# A Nanobody on the Helix and Loop Surface of Integration Host Factor

## The problem posed by the site

This surface asks a binder to do two things at once. Part of it is helix, where small and branched nonpolar side chains sit among positively charged ones. The rest is loop, with a glycine, an acidic residue, two phenylalanines and a proline. A good partner must bury the greasy patches, avoid crowding the positive charges and satisfy the polar backbone groups that the loop exposes.

The target is integration host factor from Eggerthellaceae, a member of a family of DNA-binding proteins; the sequence shown may be only one domain. The binder is a nanobody, a single antibody domain that makes contact mainly through three loops, CDR1 to CDR3. Every structure and every outcome described here comes from a model's calculation; nothing has been tested at the bench.

Target sequence: MSARKARAALKVRIKIGEVFVADAMAHPDAQDMRVKQFIMAFPGFGCARAEAVMRAAKIAETRRVRSLGTRQRSRLVEILAQG

Starting nanobody sequence: QVQLQESGGGLVQAGGSLRLSCAASGSVSGLNVMGWYRQAPGKQRELVAVIRGERTLYADSVKGRFTISRDNAKNTVYLQMDSLRPEDTAVYYCNANRGNYGGERYWGQGTQVTVSS

Predicted starting complex, target first:
């Protein structure tokens, strides 16, 4: 399965709520995603809201999921789990 | 606490059908996502189907053959399995998730499905 197809499959699982935020963030197919694109896979997180989340968590716009620090990961879990 | 009890597993010949049921009991409010996973010997547990409201998701290997459904009044999720193949042989586990994307996951003890050629 191509990397693009694998990422799309994960996004569908996120959208329906089958996977929790922490597990989605740890998933191999999420690691090379831009953090903004990862956040936007969750219901209710459009472009503007995703950018606000990244600012609140002090995440640079170009960051990929694999490069997130422990505090940033914890902050994202908190924000995204609330909806 | 939530208890999940699967039933309906068994031995069936290839091409046959089974219907699995999973009844949730205990503190069942807020179980938004329910689903079925399976694990064959020597393999990792894999998603089979999940349901949330009217939305469903199926593994590619079961699309068109399996149908997930839910009776909210009975807090019960079903998996209708048609056109069964030997490779569907596995322990099938019911799963329910409470609340949002960081809530609680619950698992049943599993029910064996064996499909003979």
């Amino acid at each position: 399965m191509s990397a693009r197809k694998a990422r799309a499959a994960l996004k569908v699982r996120i959208k329906i709520g089958e996977v929790f935020v922490a597990d989605a963030m740890a998933h191999p197919d999420a690691q090379d995603m831009r953090v903004k694109q990862f956040i936007m896979a969750f219901p209710g997180f459009g472009c503007a809201r995703a950018e606000a989340v990244m600012r609140a968590a002090k995440i640079a716009e170009t960051r990929r999921v694999r490069s997130l620090g422990t505090r940033q990961r914890s902050r994202l879990v908190e924000i995204l789990a609330q909806g | 606490q939530v208890q999940l009890q699967e039933s309906g597993g068994g031995l069936v010949q290839a091409g046959g059908s089974l219907r699995l049921s999973c009844a949730a009991s205990g503190s069942v409010s807020g179980l938004n996502v329910m689903g079925w996973y399976r694990q064959a010997p020597g393999k990792q547990r894999e998603l089979v189907a999940v349901i949330r409201g009217e939305r469903t998701l199926y593994a590619d290997s079961v699309k068109g053959r399996f149908t997930i459904s839910r009776d909210n009044a009975k807090n019960t999720v079903y998996l209708q399995m048609d056109s069964l193949r030997p490779e569907d042989t596995a322990v099938y586990y019911c799963n329910a998730n409470r609340g949002n994307y960081g809530g609680e996951r619950y698992w049943g003890q599993g029910t064996q499905v064996t499909v003979s050629s």

Residues are counted sequentially along each chain, not by an antibody numbering scheme.

In the starting design, CDR1 places Val33 on target Gly17. CDR2 covers target Ile16 and its neighbors on the helix, and CDR3 reaches target Phe20, Phe42 and Pro43. This design is the first template; a mutant replaces it only if it is predicted to be superior.

## CDR1 and the tip of CDR3

The first mutant carries Val33Gln, in CDR1. The replacement is predicted to be severely damaging, and the template stays as it was. Val33 rests against target Gly17, close to target Ile16 and Glu18. With glutamine the model finds no placement it can trust, so no new contacts can be read. A likely reason is that a longer, polar side chain suits this small nonpolar contact poorly.

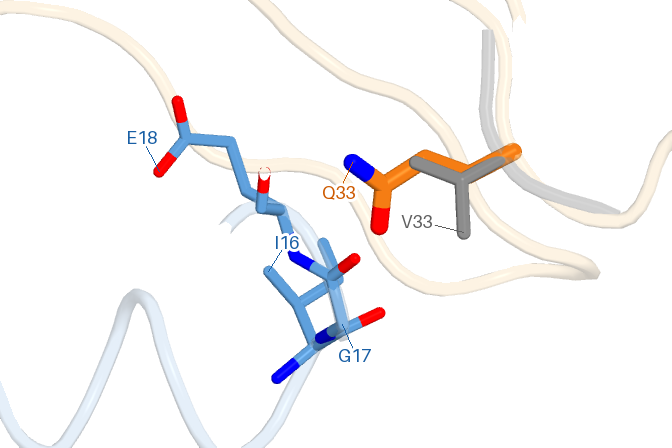
Val33Gln laid onto the earlier design's pose, near target Ile16, Gly17 and Glu18 (old side chain gray, new one orange, target residues blue). Throughout, dashed lines are the polar contacts of just the one model drawn; only those that persist from model to model count as bonds in the text.

The next mutant carries Tyr101Met, at the tip of CDR3. It is superior to the template by the score and becomes the new one. Tyr101 hydrogen-bonds through its side chain to the backbone of target Ile14 and Lys15, and touches target Ile14, Gly17, Val21, Phe42 and Pro43. Met101 gives up those side-chain bonds and keeps only the contacts with Phe42 and Pro43, along with the backbone-to-backbone bond to Val21. Elsewhere, the binder's Asn97 gains a side-chain bond to the backbone of Gly17. Methionine's flexible, nonpolar chain may suit the phenylalanine and proline, but the contacts lost leave the gain only partly explained.

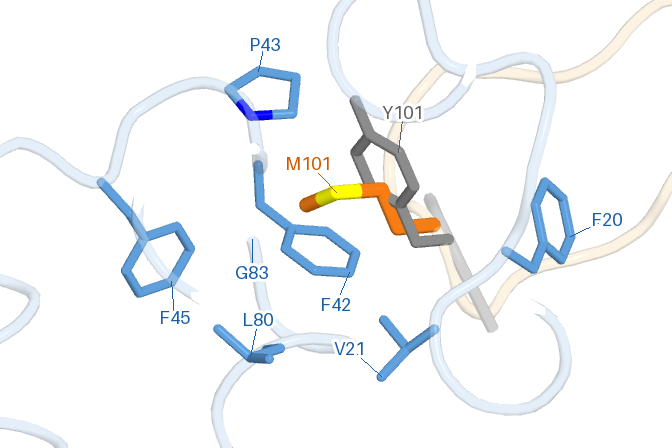
Tyr101Met beside target Phe20, Val21, Phe42 and Pro43.

## CDR2 on the helix, CDR1 on the glycine

This mutant combines Leu57Tyr, in CDR2, with Arg105Lys, near the end of CDR3. The pair is predicted to be advantageous, and both replacements enter the template. Leu57 touches target Val12, Arg13 and Ile16; Tyr57 lies against Ala9, Val12 and Arg13 instead. Lys105 repeats what Arg105 did, a side-chain bond to the backbone of target Glu18 and contact with Phe20. Framework residue Leu47 also gains contact with Arg13. The larger aromatic ring at 57 probably covers more of the helix, though the two replacements were never separated.

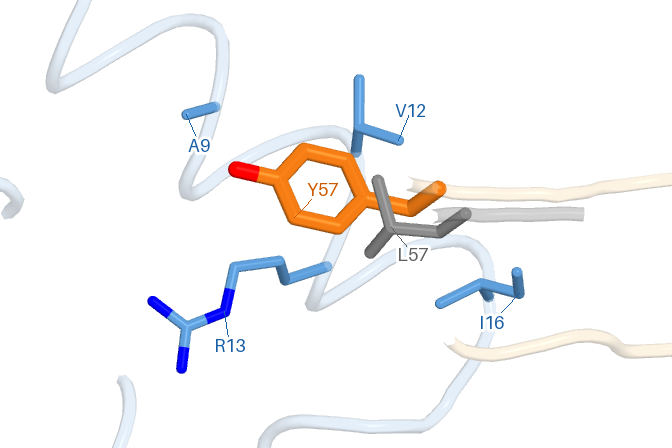
Leu57Tyr over target Ala9, Val12, Arg13 and Ile16.

CDR1 comes up again with Val33Ser. This replacement is predicted to be strongly damaging and is not kept. The template's valine still sits on target Gly17, and with serine that contact can no longer be placed reliably. Serine is smaller than valine, so bulk cannot be the objection here; its polarity, and the nonpolar surface it fails to supply, are the more likely cause.

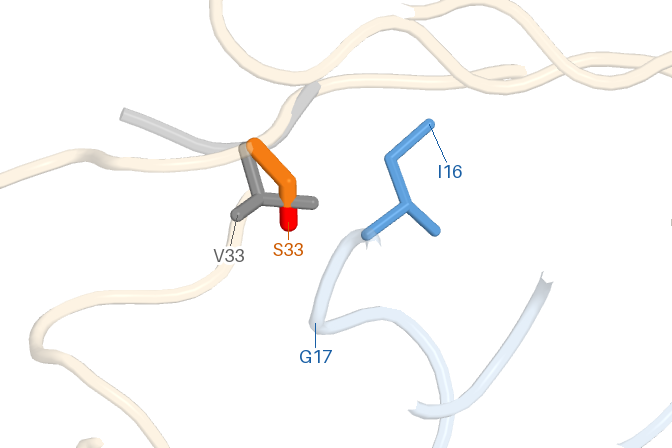
Val33Ser laid onto the earlier design's pose, near target Ile16 and Gly17.

## CDR3 over the loop, CDR1 beside CDR2

The next mutant joins Met101Tyr, which restores the starting residue, with Gly102Ile next to it in CDR3. Together they are superior to the template by the score, and both are carried forward. Met101 was touching target Phe20 and Phe42. Tyr101 recovers its side-chain bonds to the backbone of Ile14 and Lys15 and its contacts with Ile14, Gly17, Val21, Phe42 and Pro43, while the backbone bond to Val21 persists. Gly102 had only a marginal contact with Phe20, whereas Ile102 reaches target Ala81. The new nonpolar contact may be what makes tyrosine welcome again, but the pair cannot tell us how the credit divides.

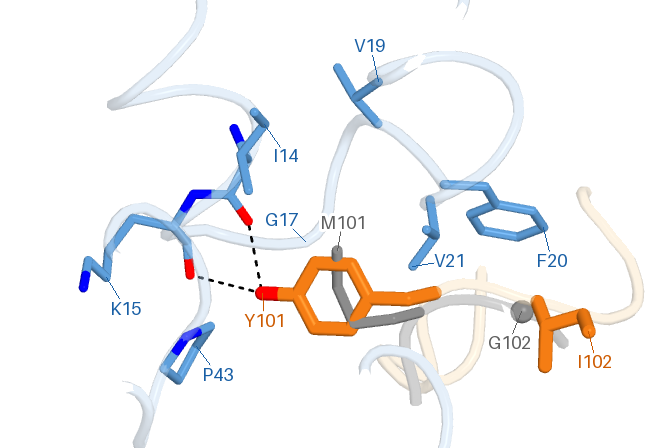
Met101Tyr/Gly102Ile near target Ile14, Lys15, Gly17, Phe20, Val21 and Pro43.

A further mutant pairs Val33Lys, in CDR1, with Ile51Asn, in CDR2. It is far inferior by the score, and neither replacement is kept. Val33 is the residue on target Gly17, while Ile51 has only a slight contact with target Ile16. Neither new side chain has a dependable position in the model. Lysine puts a charge where a nonpolar side chain was, which probably contributes, but the share owed to asparagine is unknown.

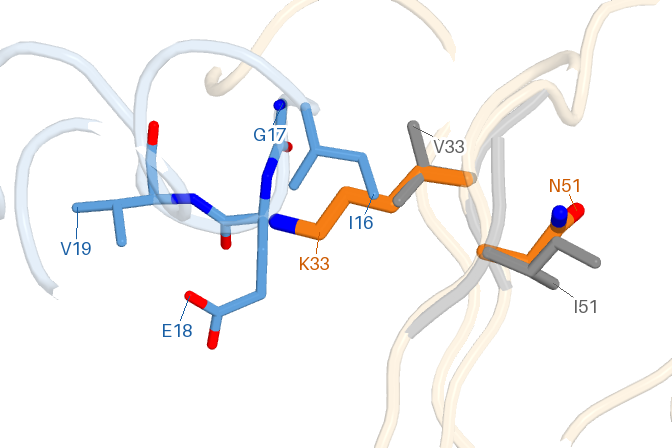
Val33Lys/Ile51Asn laid onto the earlier design's pose, near target Ile16, Gly17, Glu18 and Val19.

## CDR3 around target Phe20

Here the mutant carries Glu104Leu, late in CDR3. It is predicted to be tolerated, with essentially no change, and the template is retained. Both Glu104 and Leu104 make only a fleeting contact with target Phe20. The binder's Asn100 does gain a backbone-to-backbone bond with target Gln82 and contacts with Gln82 and Gly83, yet the score does not move. The side chain at 104 probably matters little because it meets so little of the target.

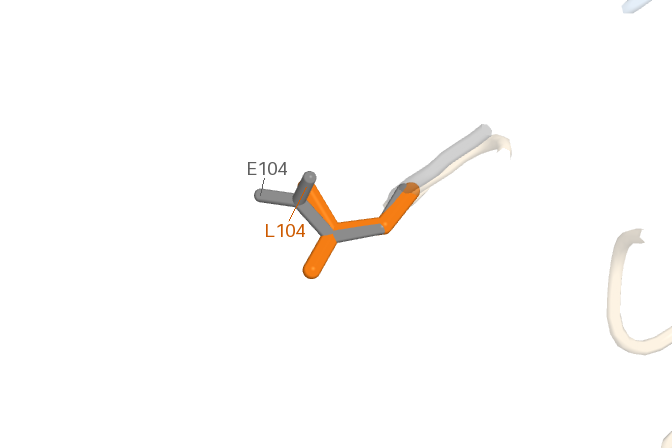
Glu104Leu, with no target residue close enough to be drawn.

One position earlier, the mutant carries Gly103Lys. This single replacement is predicted to be strongly damaging, so the glycine remains. Gly103 hardly meets target Phe20, while Lys103 lies fully against it. Around it the contacts rearrange: Asn100 forms new bonds to the backbone of target Ile14, Val19 and Val21, but Asn97 loses its bond to Gly17, and Tyr101 loses both its bond to and its contact with Ile14. A long side chain may force this part of CDR3 out of its earlier arrangement.

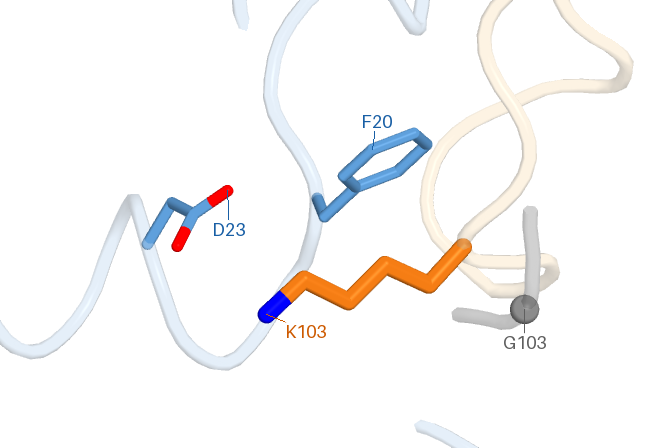
Gly103Lys near target Phe20 and Asp23.

Position 104 returns with Glu104Tyr. Again the replacement is tolerated, scoring about level with the template, which is unchanged. Tyrosine, like glutamate, only grazes target Phe20. Acidic, aliphatic and aromatic side chains all fare alike here, in keeping with a position that lies at the margin of the interface.

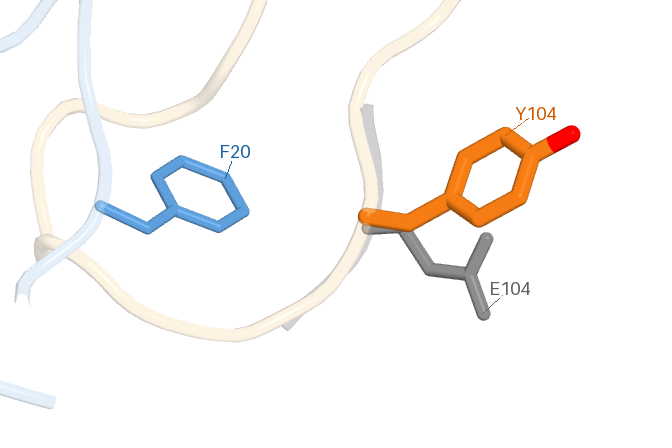
Glu104Tyr beside target Phe20.

## Pairs across the binding loops

The next mutant combines Val33Phe, in CDR1, with Tyr101Trp, in CDR3. The pair is predicted to be severely damaging and is set aside. In the template, Val33 covers target Gly17, and Tyr101 spans Ile14 to Pro43 with its side-chain bonds to Ile14 and Lys15. Neither aromatic replacement can be placed with confidence. Both are larger than the residues they replace, so crowding is a reasonable suspicion, though the pair doesn't show which one is at fault.

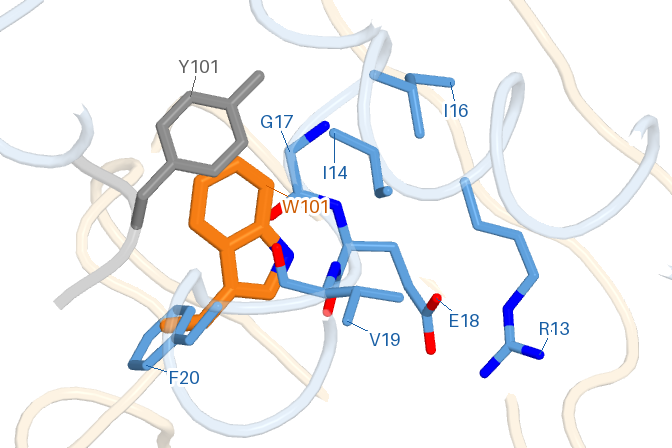
Tyr101Trp laid onto the earlier design's pose, near target Ile14, Ile16, Gly17, Glu18 and Phe20.

Another pair joins Arg55Gln, in CDR2, with Ile102Thr, in CDR3. Predicted to be tolerated, it neither gains nor loses noticeably, and the template stands. Gln55 keeps the contact with target Ile16 that Arg55 made, and Thr102 keeps Ile102's contact with target Ala81. The preserved contacts probably account for the level score.

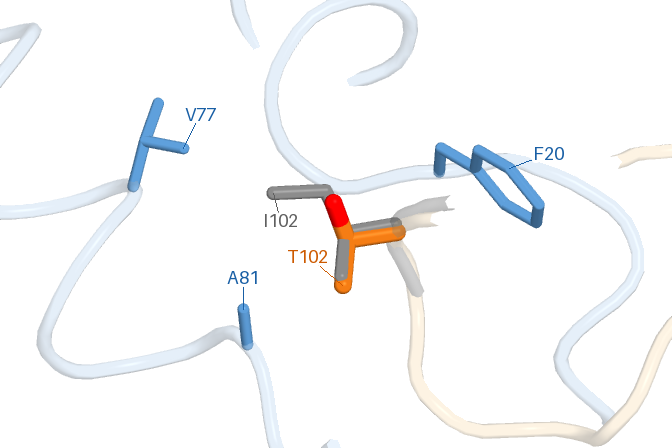
Ile102Thr near target Phe20, Val77 and Ala81.

The following mutant carries Tyr101His/Gly103Asn, both in CDR3. It is far inferior by the score, and the template keeps tyrosine and glycine. His101 loses every contact Tyr101 had and touches only target Ala81, while Ile102 loses its own contact there. Asn103 now lies against Phe20. Histidine is smaller than tyrosine and may not span the same surface, but the change at 103 could also have disturbed the loop.

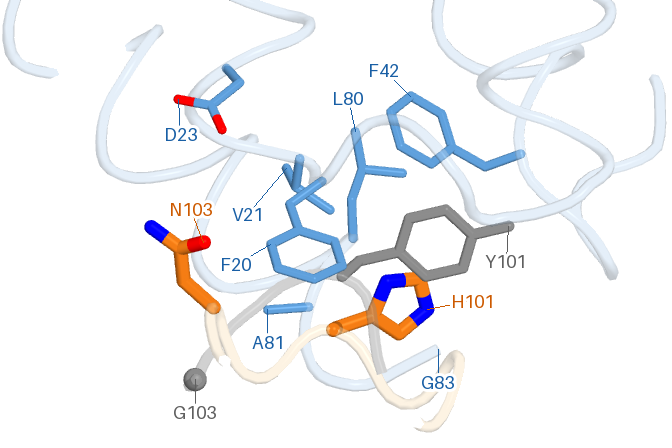
Tyr101His/Gly103Asn near target Phe20, Val21, Phe42 and Ala81.

## CDR2 against the helix

This mutant carries Tyr57Arg, in CDR2. The replacement is predicted to be strongly damaging, and Tyr57 is retained. Tyrosine lies against target Ala9, Val12 and Arg13; arginine has no reliable placement in the model. Bringing a positive charge close to the target's Arg13 is the likeliest objection.

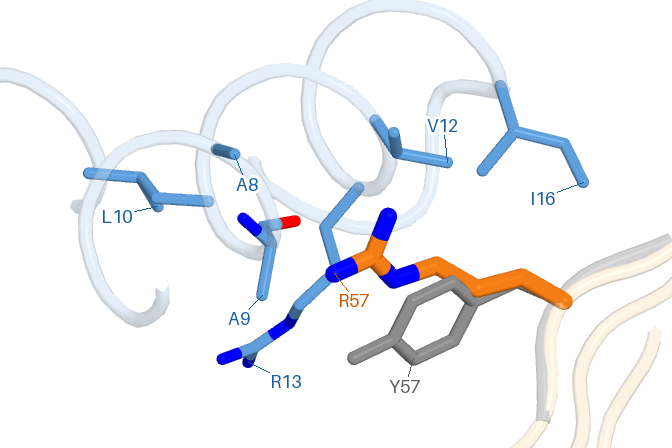
Tyr57Arg laid onto the earlier design's pose, near target Ala9, Val12, Arg13 and Ile16.

Next come Thr56Ser, in CDR2, and Gly103Lys, in CDR3. The pair is far inferior by the score, and the template is unchanged. Ser56 makes the same slight contact with target Ile16 as Thr56. Lys103 again presses on Phe20, and Ile102 loses target Ala81. Since Gly103Lys is strongly damaging alone, it probably explains most of this result, with bulk again the suspect.

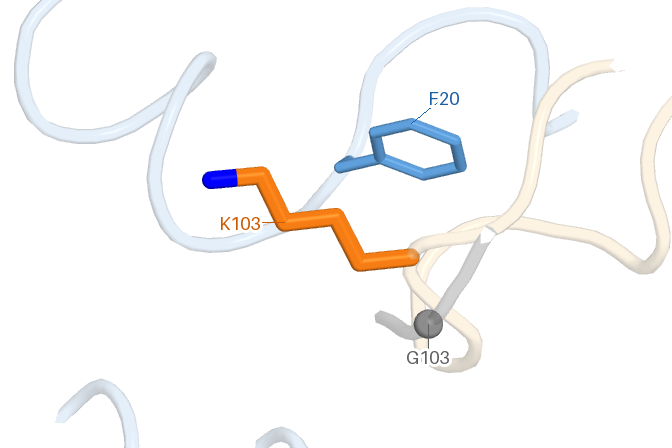
Gly103Lys beside target Phe20.

Two CDR2 replacements follow, Val50Tyr and Tyr57Trp. Together they are predicted to be severely damaging, and neither is adopted. Val50 touches target Ile16 and Glu18, and Tyr57 covers Ala9, Val12 and Arg13. Neither new side chain settles into a trusted position. Tyrosine is much bulkier than valine, so crowding at 50 is plausible, but tryptophan at 57 may share the blame.

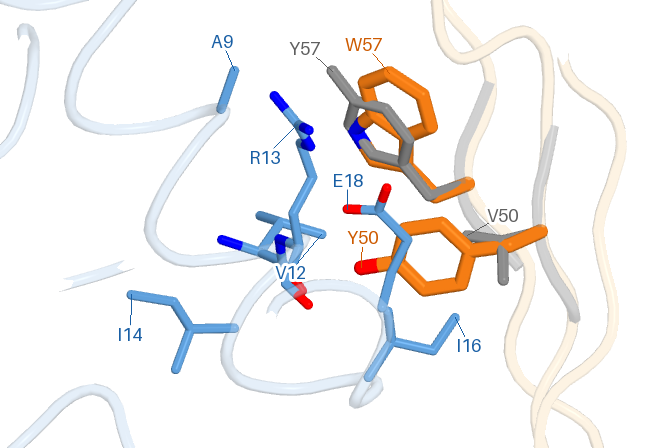
Val50Tyr/Tyr57Trp laid onto the earlier design's pose, near target Ala9, Val12, Arg13, Ile16 and Glu18.

## Position 101 and its neighbors

This mutant carries Tyr101His/Ile102Gly. It is predicted to be strongly damaging, and the template is kept. His101 holds on to the backbone bond with target Val21 and to contacts with Val21, Phe42 and Pro43, but loses the side-chain bonds to Ile14 and Lys15 and the contacts with Ile14 and Gly17. Gly102 gives up Ala81 and only grazes Phe20. Both changes remove side-chain bulk, which probably leaves the surface less well covered; their shares are unresolved.

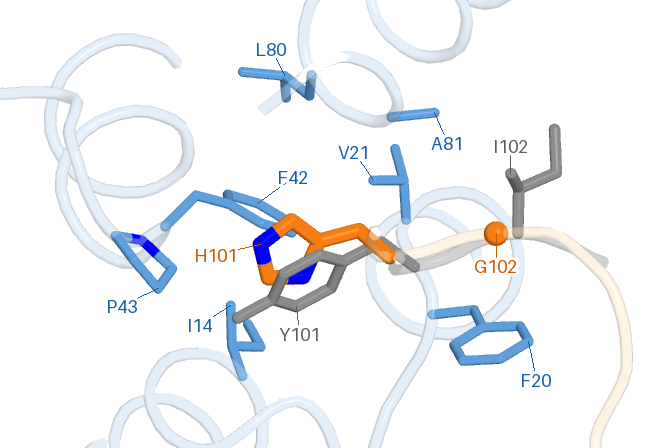
Tyr101His/Ile102Gly near target Ile14, Val21, Phe42, Pro43 and Ala81.

The mutant Tyr101His/Gly103Ala changes the same tip with a different partner. It too is far inferior by the score, and the template is left intact. His101 touches only target Val21 and Phe42, without the bonds Tyr101 made, while Ala103 moves into contact with Phe20. Histidine's shorter reach is a plausible cause, but even a small side chain at 103 cannot be cleared.

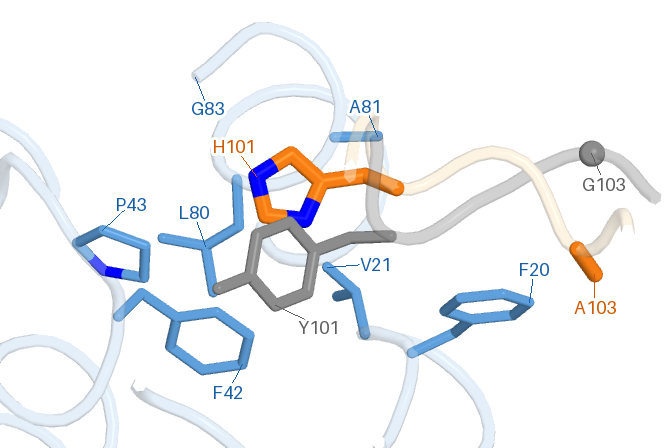
Tyr101His/Gly103Ala near target Phe20, Val21, Phe42 and Pro43.

## The assembled interface

The best design overall is the template formed by Met101Tyr/Gly102Ile. Relative to the start it carries Leu57Tyr, Gly102Ile and Arg105Lys, with Tyr101 back in place. It is far superior to the starting design by the score, and its modelled interface is a confident one.

Final nanobody sequence: QVQLQESGGGLVQAGGSLRLSCAASGSVSGLNVMGWYRQAPGKQRELVAVIRGERTYYADSVKGRFTISRDNAKNTVYLQMDSLRPEDTAVYYCNANRGNYIGEKYWGQGTQVTVSS

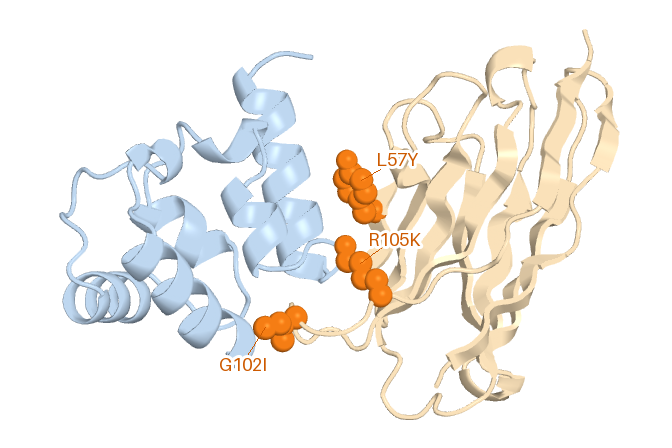
The whole final complex, with the target pale blue, the nanobody pale orange and the side chains that differ from the start shown as orange spheres.

## What this target wants from a binder

The predictions favor a compact nonpolar residue at 33, against target Gly17. Valine serves there; glutamine and serine each fail alone, and lysine and phenylalanine fail in pairs. At 57, facing target Ala9, Val12 and Arg13, they favor tyrosine and advise against arginine. Tryptophan is doubtful, having been tried only alongside a change at 50, where valine is the safe choice.

Position 101 depends on context. Methionine is an improvement in the starting design, yet tyrosine returns to advantage together with Ile102. In that later setting tyrosine can both hydrogen-bond to the target's backbone and cover its nonpolar loop. Histidine is best avoided, although it never appears alone. At 102, isoleucine or threonine can reach target Ala81. Position 103 should stay glycine: lysine is damaging by itself, and asparagine and alanine appear only in failing pairs.

Lysine or arginine at 105 can bond to the backbone of target Glu18, and Asn97 and Arg52 do the same for Gly17 and Ile16, though neither of these two was varied. Position 104 is permissive, and a good place to change other properties of the binder. The broader lesson is to match nonpolar surface with side chains of fitting size, keep added positive charge away from target Arg13, and leave the CDR3 glycine free of bulk.